# Shaping a minibinder against a Parcubacteria nucleotidyltransferase domain

A lone tyrosine sits beside a proline and a histidine at one end of the binding site on this target, a polymerase beta nucleotidyltransferase domain-containing protein from the Parcubacteria group. The binder was a 69-residue minibinder. All structures and binding effects here came from computer prediction, not laboratory testing.

Target sequence: MDNMNILLSTDDIALRLKPLMERYGVQYAGVFGSQARGEAKPTSDIDLLVRFTATKSLLELVAIENAMSETVGRKVDLVTERSLHPYLKQNVLRDLKVVYDRS

Starting design: MSDYEEALQFIEKNFPELLSDDTTEDPVEEATREIIEKQYPGVYTDDQIDEIIWMAIYVVRVELKKKLQ

Here is the predicted structure of the unmutated complex.
């Protein structure tokens, strides 16, 4: 009943993305922004911070972002620590809700 | 007309190799820091330098995304 076009929980996002996290070699990932603050709407983008086990090209990051967006059914805005806006870094890392952690 | 378009024109003119399919974040950051240090020594704070680097990486990523149509 409340499965279509509804707010995804952080646990739902984690479950959906786990196969891609393993496929693309993610060390850890977390949601931030409106999802982390509990302010997300069903149409909200999903802000995702990812650290990879090996360096990705910027084109690879775009392809991974597209694959993740297709998998969760909402736009994923994938950032690395270097591509996170510097004014946001401290707040993001403090409030990050981890959805994947290889170790 | 925009900060994005100015950054793109600068990258295209000075570092067109950064728009390659295999570019990672490191060479974009390195090129950006080098220009700031040589052409604008002492002009920007560390936070401003980080923001300029962020914009450069963002511009390259957006331009490469256009190739995945």
């Amino acid at each position: 009943m409340d499965n279509m076009n509804i707010l995804l929980s952080t646990d739902d996002i984690a479950l959906r993305l786990k196969p891609l996290m393993e496929r693309y070699g993610v060390q850890y990932a977390g949601v931030f922004g409106s999802q982390a603050r509990g302010e997300a709407k069903p149409t909200s983008d999903i802000d995702l911070l990812v650290r990879f086990t090996a360096t990705k090209s910027l084109l690879e990051l775009v392809a991974i972002e597209n694959a993740m967006s297709e998998t969760v059914g909402r736009k994923v805005d994938l950032v690395t620590e270097r591509s996170l806006h510097p004014y946001l870094k401290q707040n993001v890392l403090r409030d990050l809700k981890v959805v994947y952690d290889r170790s | 007309m925009s900060d994005y378009e100015e950054a793109l024109q600068f990258i295209e003119k000075n570092f067109p190799e950064l728009l390659s399919d295999d570019t990672t974040e490191d060479p974009v950051e390195e090129a950006t820091r080098e220009i700031i240090e040589k052409q604008y020594p002492g002009v920007y704070t560390d936070d401003q330098i980080d923001e300029i680097i962020w914009m450069a990486i963002y511009v390259v990523r957006v331009e490469l995304k256009k190739k995945l149509q």

Each variant was built on, and compared with, the best design so far, called the working design. Replacements always refer to binder residues.

## The binder's loop and neighboring helices

The first replacement was threonine 23 to isoleucine, in a loop whose backbone hydrogen-bonded to that of target Leu58. When it was introduced, predicted binding was essentially unchanged. Isoleucine kept the bond and added side-chain contact with that leucine, but the variant was not adopted.

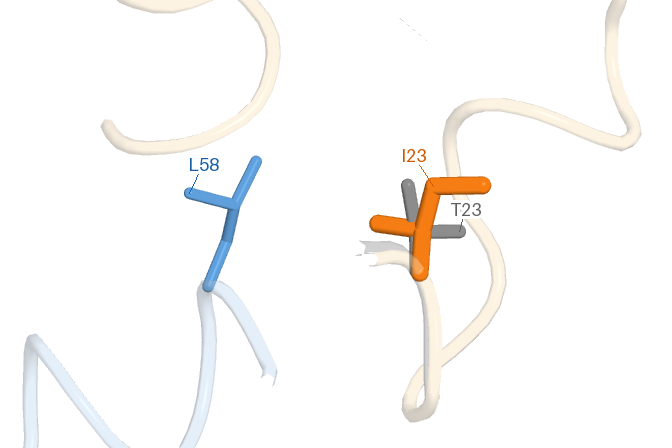
Threonine 23 to isoleucine beside target Leu58, with the old side chain gray, the new one orange and target residues blue. Here and below, any dashes link polar atoms that lie close in one sampled model; the description keeps to bonds found in a majority of the models.

Next came threonine 23 to glutamine, glutamate 29 to aspartate and isoleucine 57 to asparagine. Glu29 had formed a salt bridge with target Arg82, while Ile57 grazed target Leu58, Arg82 and Ser83. Predicted binding deteriorated sharply, and no reliable complex emerged. A shorter acid may have fallen short of the arginine, though any of the replacements could be responsible.

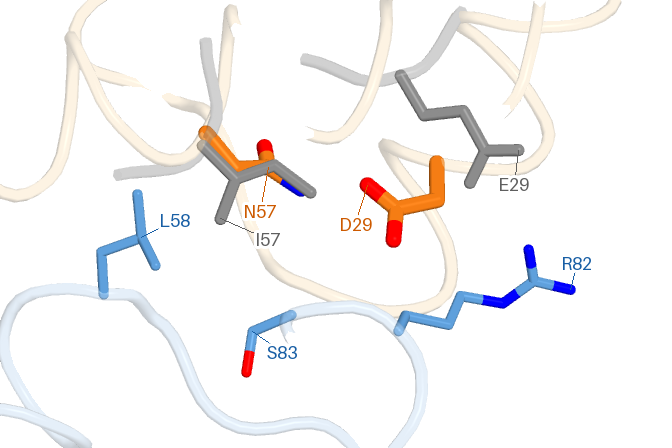
Glutamate 29 to aspartate and isoleucine 57 to asparagine, with target Leu58, Arg82 and Ser83.

Aspartate 22 to valine was paired with aspartate 50 to proline. The former aspartate had brushed target Ser57, and the latter rested on target Pro86. With this pair, the modelled hold loosened greatly, leaving the binder's placement uncertain. Proline lacks a backbone NH and may have disturbed the third helix.

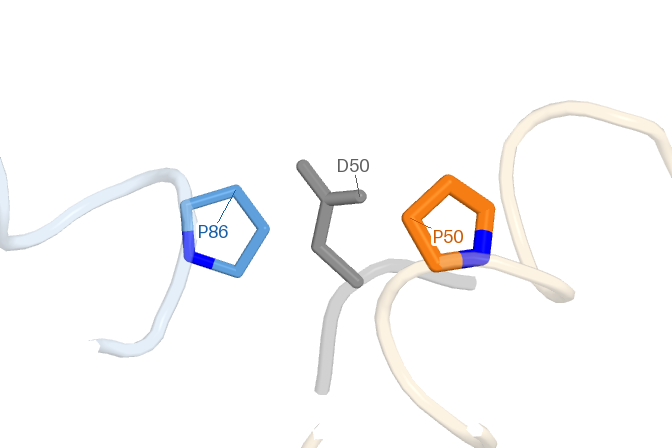
Aspartate 50 to proline beside target Pro86.

## The third helix along the target surface

Threonine 23 to isoleucine returned with glutamate 51 to leucine and leucine 64 to phenylalanine. Glu51 had touched target His85 and hydrogen-bonded to target Tyr87, while Leu64 lay against target Leu58 and Leu59. Grafting these onto the working design improved its predicted grip, and all three were kept.

Leu51 traded the hydrogen bond for packing across the target's His85, Pro86 and Tyr87 rings, and Phe64 covered the same leucines as before. Binder Arg61 shifted from target Val62 to Leu58 and gained a hydrogen bond to Ser83. Better nonpolar burial is a plausible reason, although Ile23 alone had made little difference and the other two were not separated.

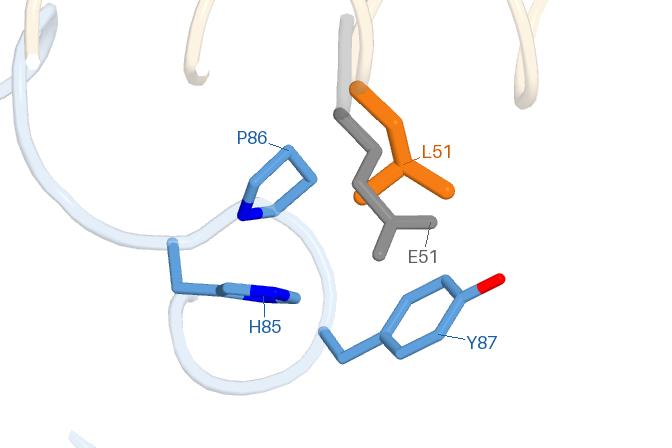
Glutamate 51 to leucine with target His85, Pro86 and Tyr87.

Another variant combined leucine 51 to glutamate, arginine 61 to glycine and lysine 66 to arginine. Leu51 had covered the rings, and Lys66 had no stable partner. Arg61 had contacted target Leu58, Glu65, Leu78 and Ser83. The combination was predicted to strongly disfavor complex formation, and gave no trustworthy arrangement. Glycine removes the side chain and destabilizes helices, making it a reasonable suspect.

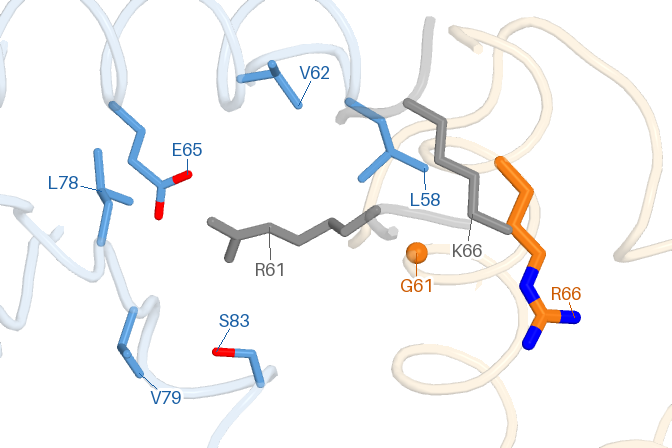
Arginine 61 to glycine and lysine 66 to arginine, with target Leu58, Val62, Glu65, Leu78 and Ser83.

Aspartate 21 to glutamate, at a contact with target Leu59, was evaluated with leucine 51 to lysine at the rings. This binder was expected to bind far more weakly, and could not be placed with confidence. A charged lysine may have suited the ring surfaces poorly.

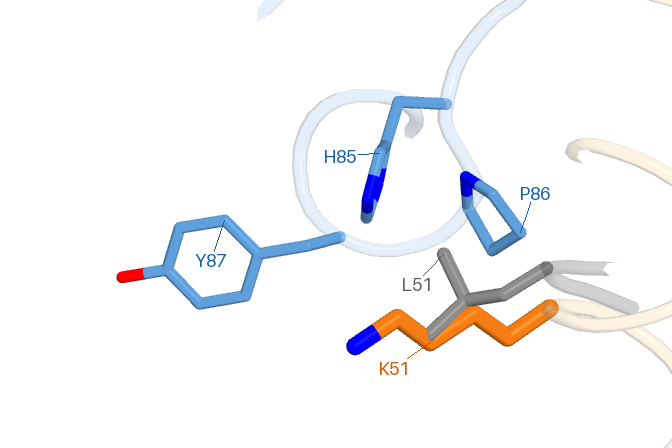
Leucine 51 to lysine with target His85, Pro86 and Tyr87.

Leucine 51 to threonine tested that ring contact alone. When it was introduced, predicted binding weakened greatly, again without a dependable complex. Threonine is short and less suited to helices, so it may have lacked the reach that leucine and the original glutamate shared.

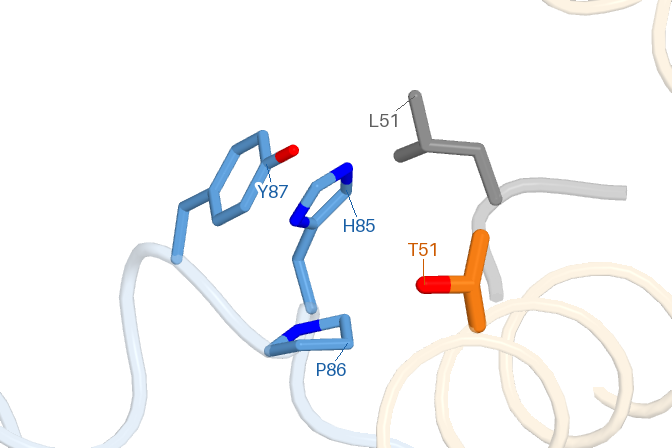
Leucine 51 to threonine with target His85, Pro86 and Tyr87.

## Around target Leu58, Val62 and Glu65

Glutamate 25 to aspartate came with valine 60 to lysine and phenylalanine 64 to tyrosine. All three old residues had touched target Leu58. Glu25 also contacted target Arg82 and hydrogen-bonded to Thr80, and Phe64 touched target Leu59. Computed binding deteriorated severely, with no convincing binding geometry. Adding a charge and a hydroxyl around the leucines may have been costly, as may shortening the acid.

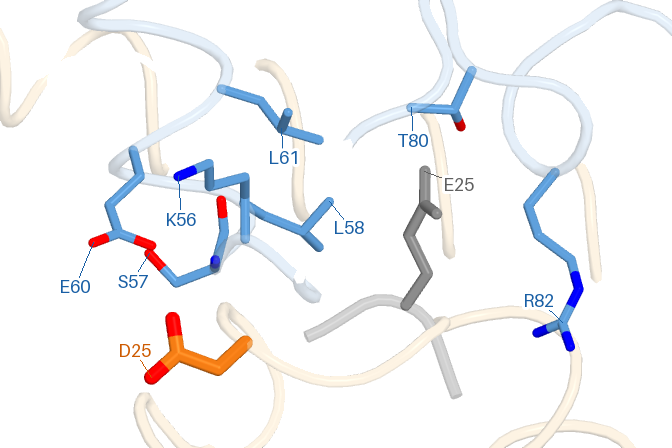
Glutamate 25 to aspartate, laid onto the earlier design's pose, with target Leu58, Thr80 and Arg82.

Aspartate 47 to glutamate was joined by lysine 65 to arginine. Asp47 had no consistent partner, while Lys65 touched target Val62 and formed a salt bridge with target Glu65. With these, the predicted hold tightened, and both were carried forward. Glu47 packed against and hydrogen-bonded to target Tyr87, and Arg65 retained lysine's contacts. The longer acid's reach offers an explanation, though its contribution was not isolated.

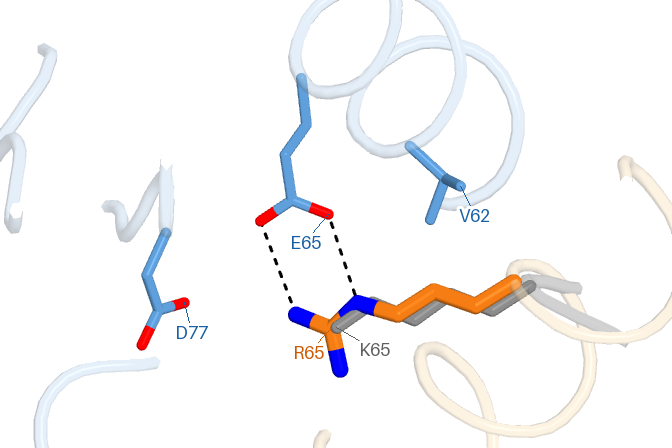
Lysine 65 to arginine with target Val62, Glu65 and Asp77.

Arginine 61 to lysine altered a residue that touched target Leu58, paired with target Glu65, and hydrogen-bonded to target Ser83 and the Leu78 backbone. Grafting it in improved the modelled grip, and it joined the working design. Lysine kept only the Leu58 and Leu78 contacts. The contacts do not explain the gain, but the lost polar bonds were apparently dispensable.

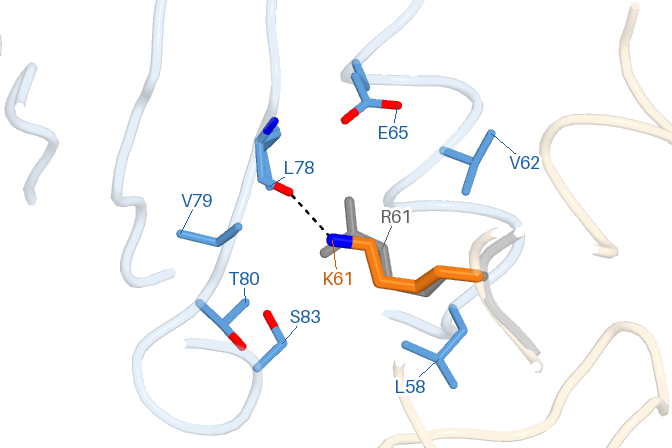
Arginine 61 to lysine with target Leu58, Glu65, Leu78 and Ser83.

## The second helix and its surroundings

Aspartate 21 to asparagine and aspartate 26 to methionine changed a contact with target Leu59 and a salt bridge with target Arg82, respectively. Together they were predicted to disfavor complex formation heavily, and the binder's position became unreliable. Removing two negative charges may have reduced attraction to the target.

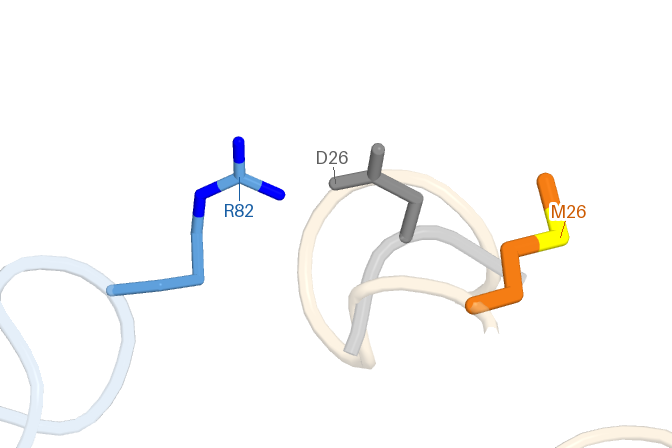
Aspartate 26 to methionine, laid onto the earlier design's pose, with target Arg82.

Glutamate 25 to aspartate was evaluated again, now with glutamate 47 to lysine. These glutamates had hydrogen-bonded to target Thr80 and Tyr87, respectively. The binder was predicted to bind much more weakly. Asp25 touched only target Arg82, losing Leu58 and Thr80, while Lys47 lay against Tyr87 without the bond. Binder Ile57 gained contact with target Leu58, but this seemingly could not offset the losses.

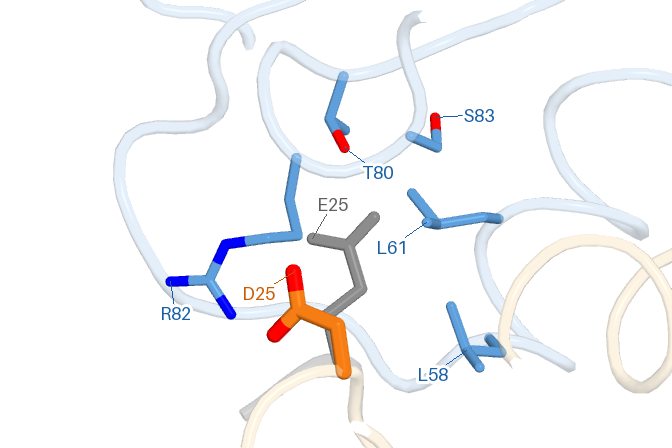
Glutamate 25 to aspartate with target Leu58, Thr80 and Arg82.

Valine 28 to tyrosine enlarged a residue that only skimmed target Leu58. When it was introduced, computed binding weakened markedly. Tyr28 packed against that leucine, but binder Lys61 lost its own contact there, suggesting that the ring crowded an already occupied space.

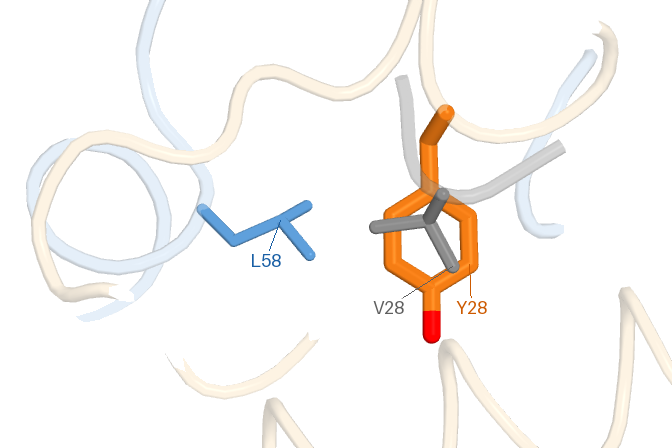
Valine 28 to tyrosine beside target Leu58.

Valine 28 to serine, at the same glancing contact, accompanied leucine 68 to phenylalanine. Leu68 had nestled against target Leu59, Val62 and Ala63. Predicted binding deteriorated steeply, and no credible complex was obtained. Serine may have weakened the binder's own packing, or phenylalanine may have been too bulky.

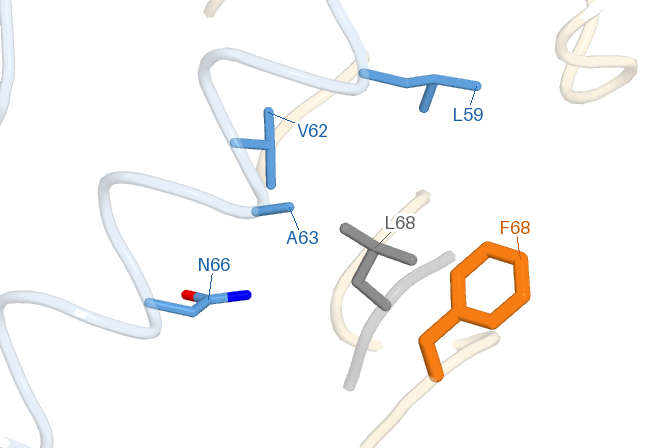
Leucine 68 to phenylalanine with target Leu59, Val62 and Ala63.

## The center and rim of the interface

Isoleucine 36 to valine was combined with lysine 61 to leucine. Ile36 had no steady contact with the target, whereas Lys61 touched target Leu58 and hydrogen-bonded to the target Leu78 backbone. With this pair, the predicted hold tightened, and both were retained.

Val36 still had no partner, and Leu61 kept only the Leu58 contact. Binder Ile57 gained packing on target Ser83, while binder Phe64 and Arg65 lost contacts with target Val62 and Asp77, respectively. Leucine may have avoided the cost of burying a charge, although valine's role remains unresolved.

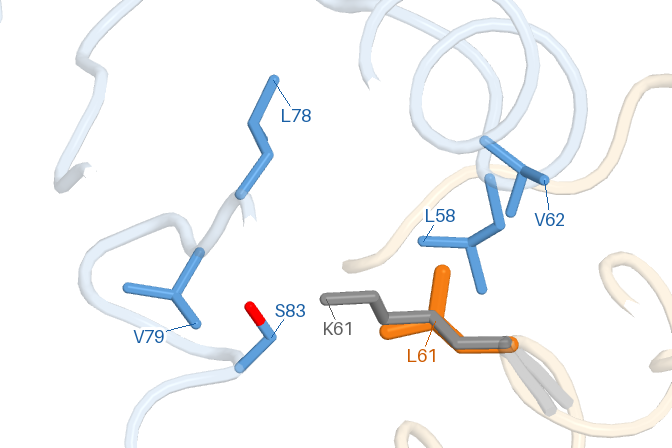
Lysine 61 to leucine with target Leu58, Val62, Leu78 and Ser83.

Glutamate 47 to arginine and isoleucine 53 to threonine changed residues touching target Tyr87 and Arg82, respectively. Grafting them in greatly loosened the predicted grip. Arg47 still met the tyrosine but, like lysine earlier, made no hydrogen bond, and Thr53 had no stable target contact. Either loss could have mattered.

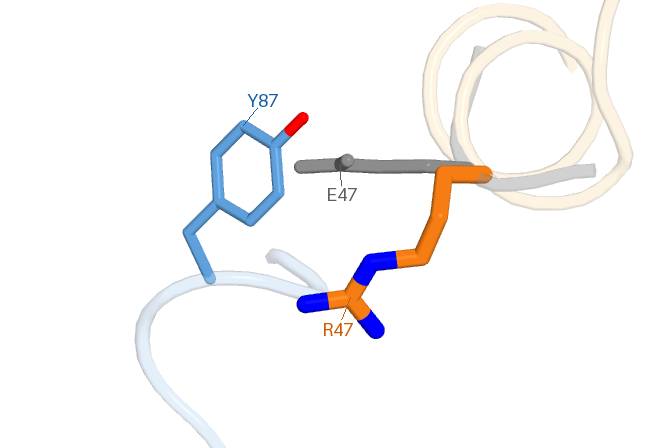
Glutamate 47 to arginine beside target Tyr87.

Threonine 24 to asparagine came with leucine 51 to glutamate and arginine 65 to lysine. Thr24 had touched target Thr55 and Ser57, Leu51 target Pro86 and Tyr87, and Arg65 target Val62 and Glu65. The set was predicted to strongly disfavor complex formation.

Lys65 kept both contacts, but Asn24 lost Ser57, and Glu51 exchanged Pro86 for His85 and a hydrogen bond to Tyr87. Binder Glu47, Leu61 and Leu68 lost packing on target Tyr87, Leu58 and Ala63, respectively. The added bond apparently did not compensate for looser packing.

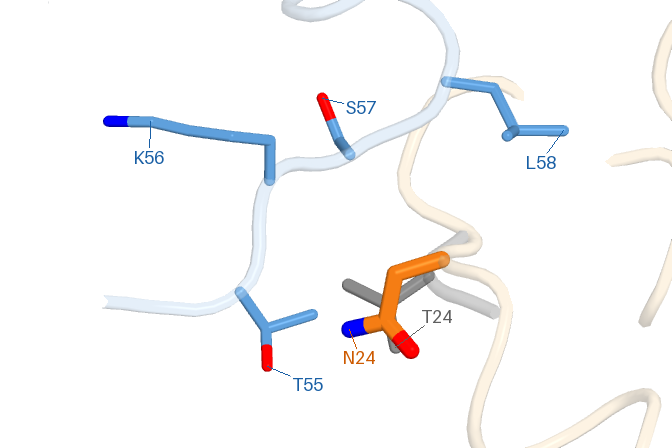
Threonine 24 to asparagine with target Thr55, Ser57 and Leu58.

## What the target wants

The best design carried Ile23, Val36, Glu47, Leu51, Leu61, Phe64 and Arg65. It was predicted to bind far better than the start, with a confidently modelled interface.

Final design: MSDYEEALQFIEKNFPELLSDDITEDPVEEATREIVEKQYPGVYTDEQIDLIIWMAIYVVLVEFRKKLQ

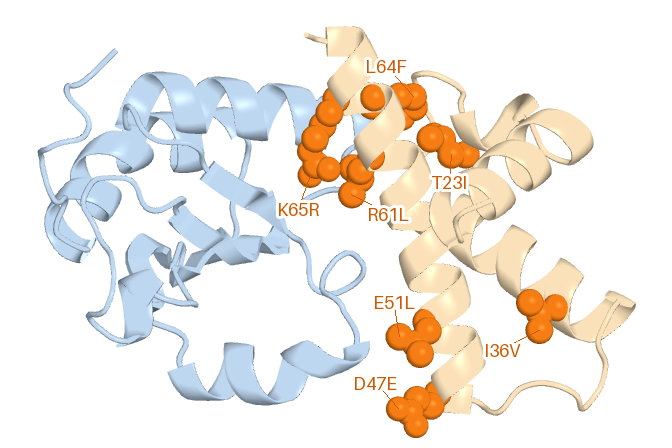
The final complex, with the target pale blue, the binder pale orange and side chains that differ from the start as orange spheres.

The predictions favor a nonpolar cover over target Leu58, Leu59 and Val62, supplied by binder Ile23, Val60, Leu61, Phe64 and Leu68, with a backbone hydrogen bond at position 23. At the target's rings, they favor leucine at binder position 51 and glutamate at 47. Binder Trp54, never varied, packed against target His85 and Pro86 and hydrogen-bonded to the Ser83 backbone.

The favored design also placed binder Glu25 against target Thr80, Glu29, Ile53 and Ile57 against target Arg82, and Arg65 opposite target Glu65.

The clearest things to avoid, each tested alone, are threonine at binder position 51 and tyrosine at 28. Combined replacements also cautioned against shorter acids at 25 and 29, positive charge at 47, and proline or glycine in the third helix. Extra contacts alone did not ensure better predicted binding.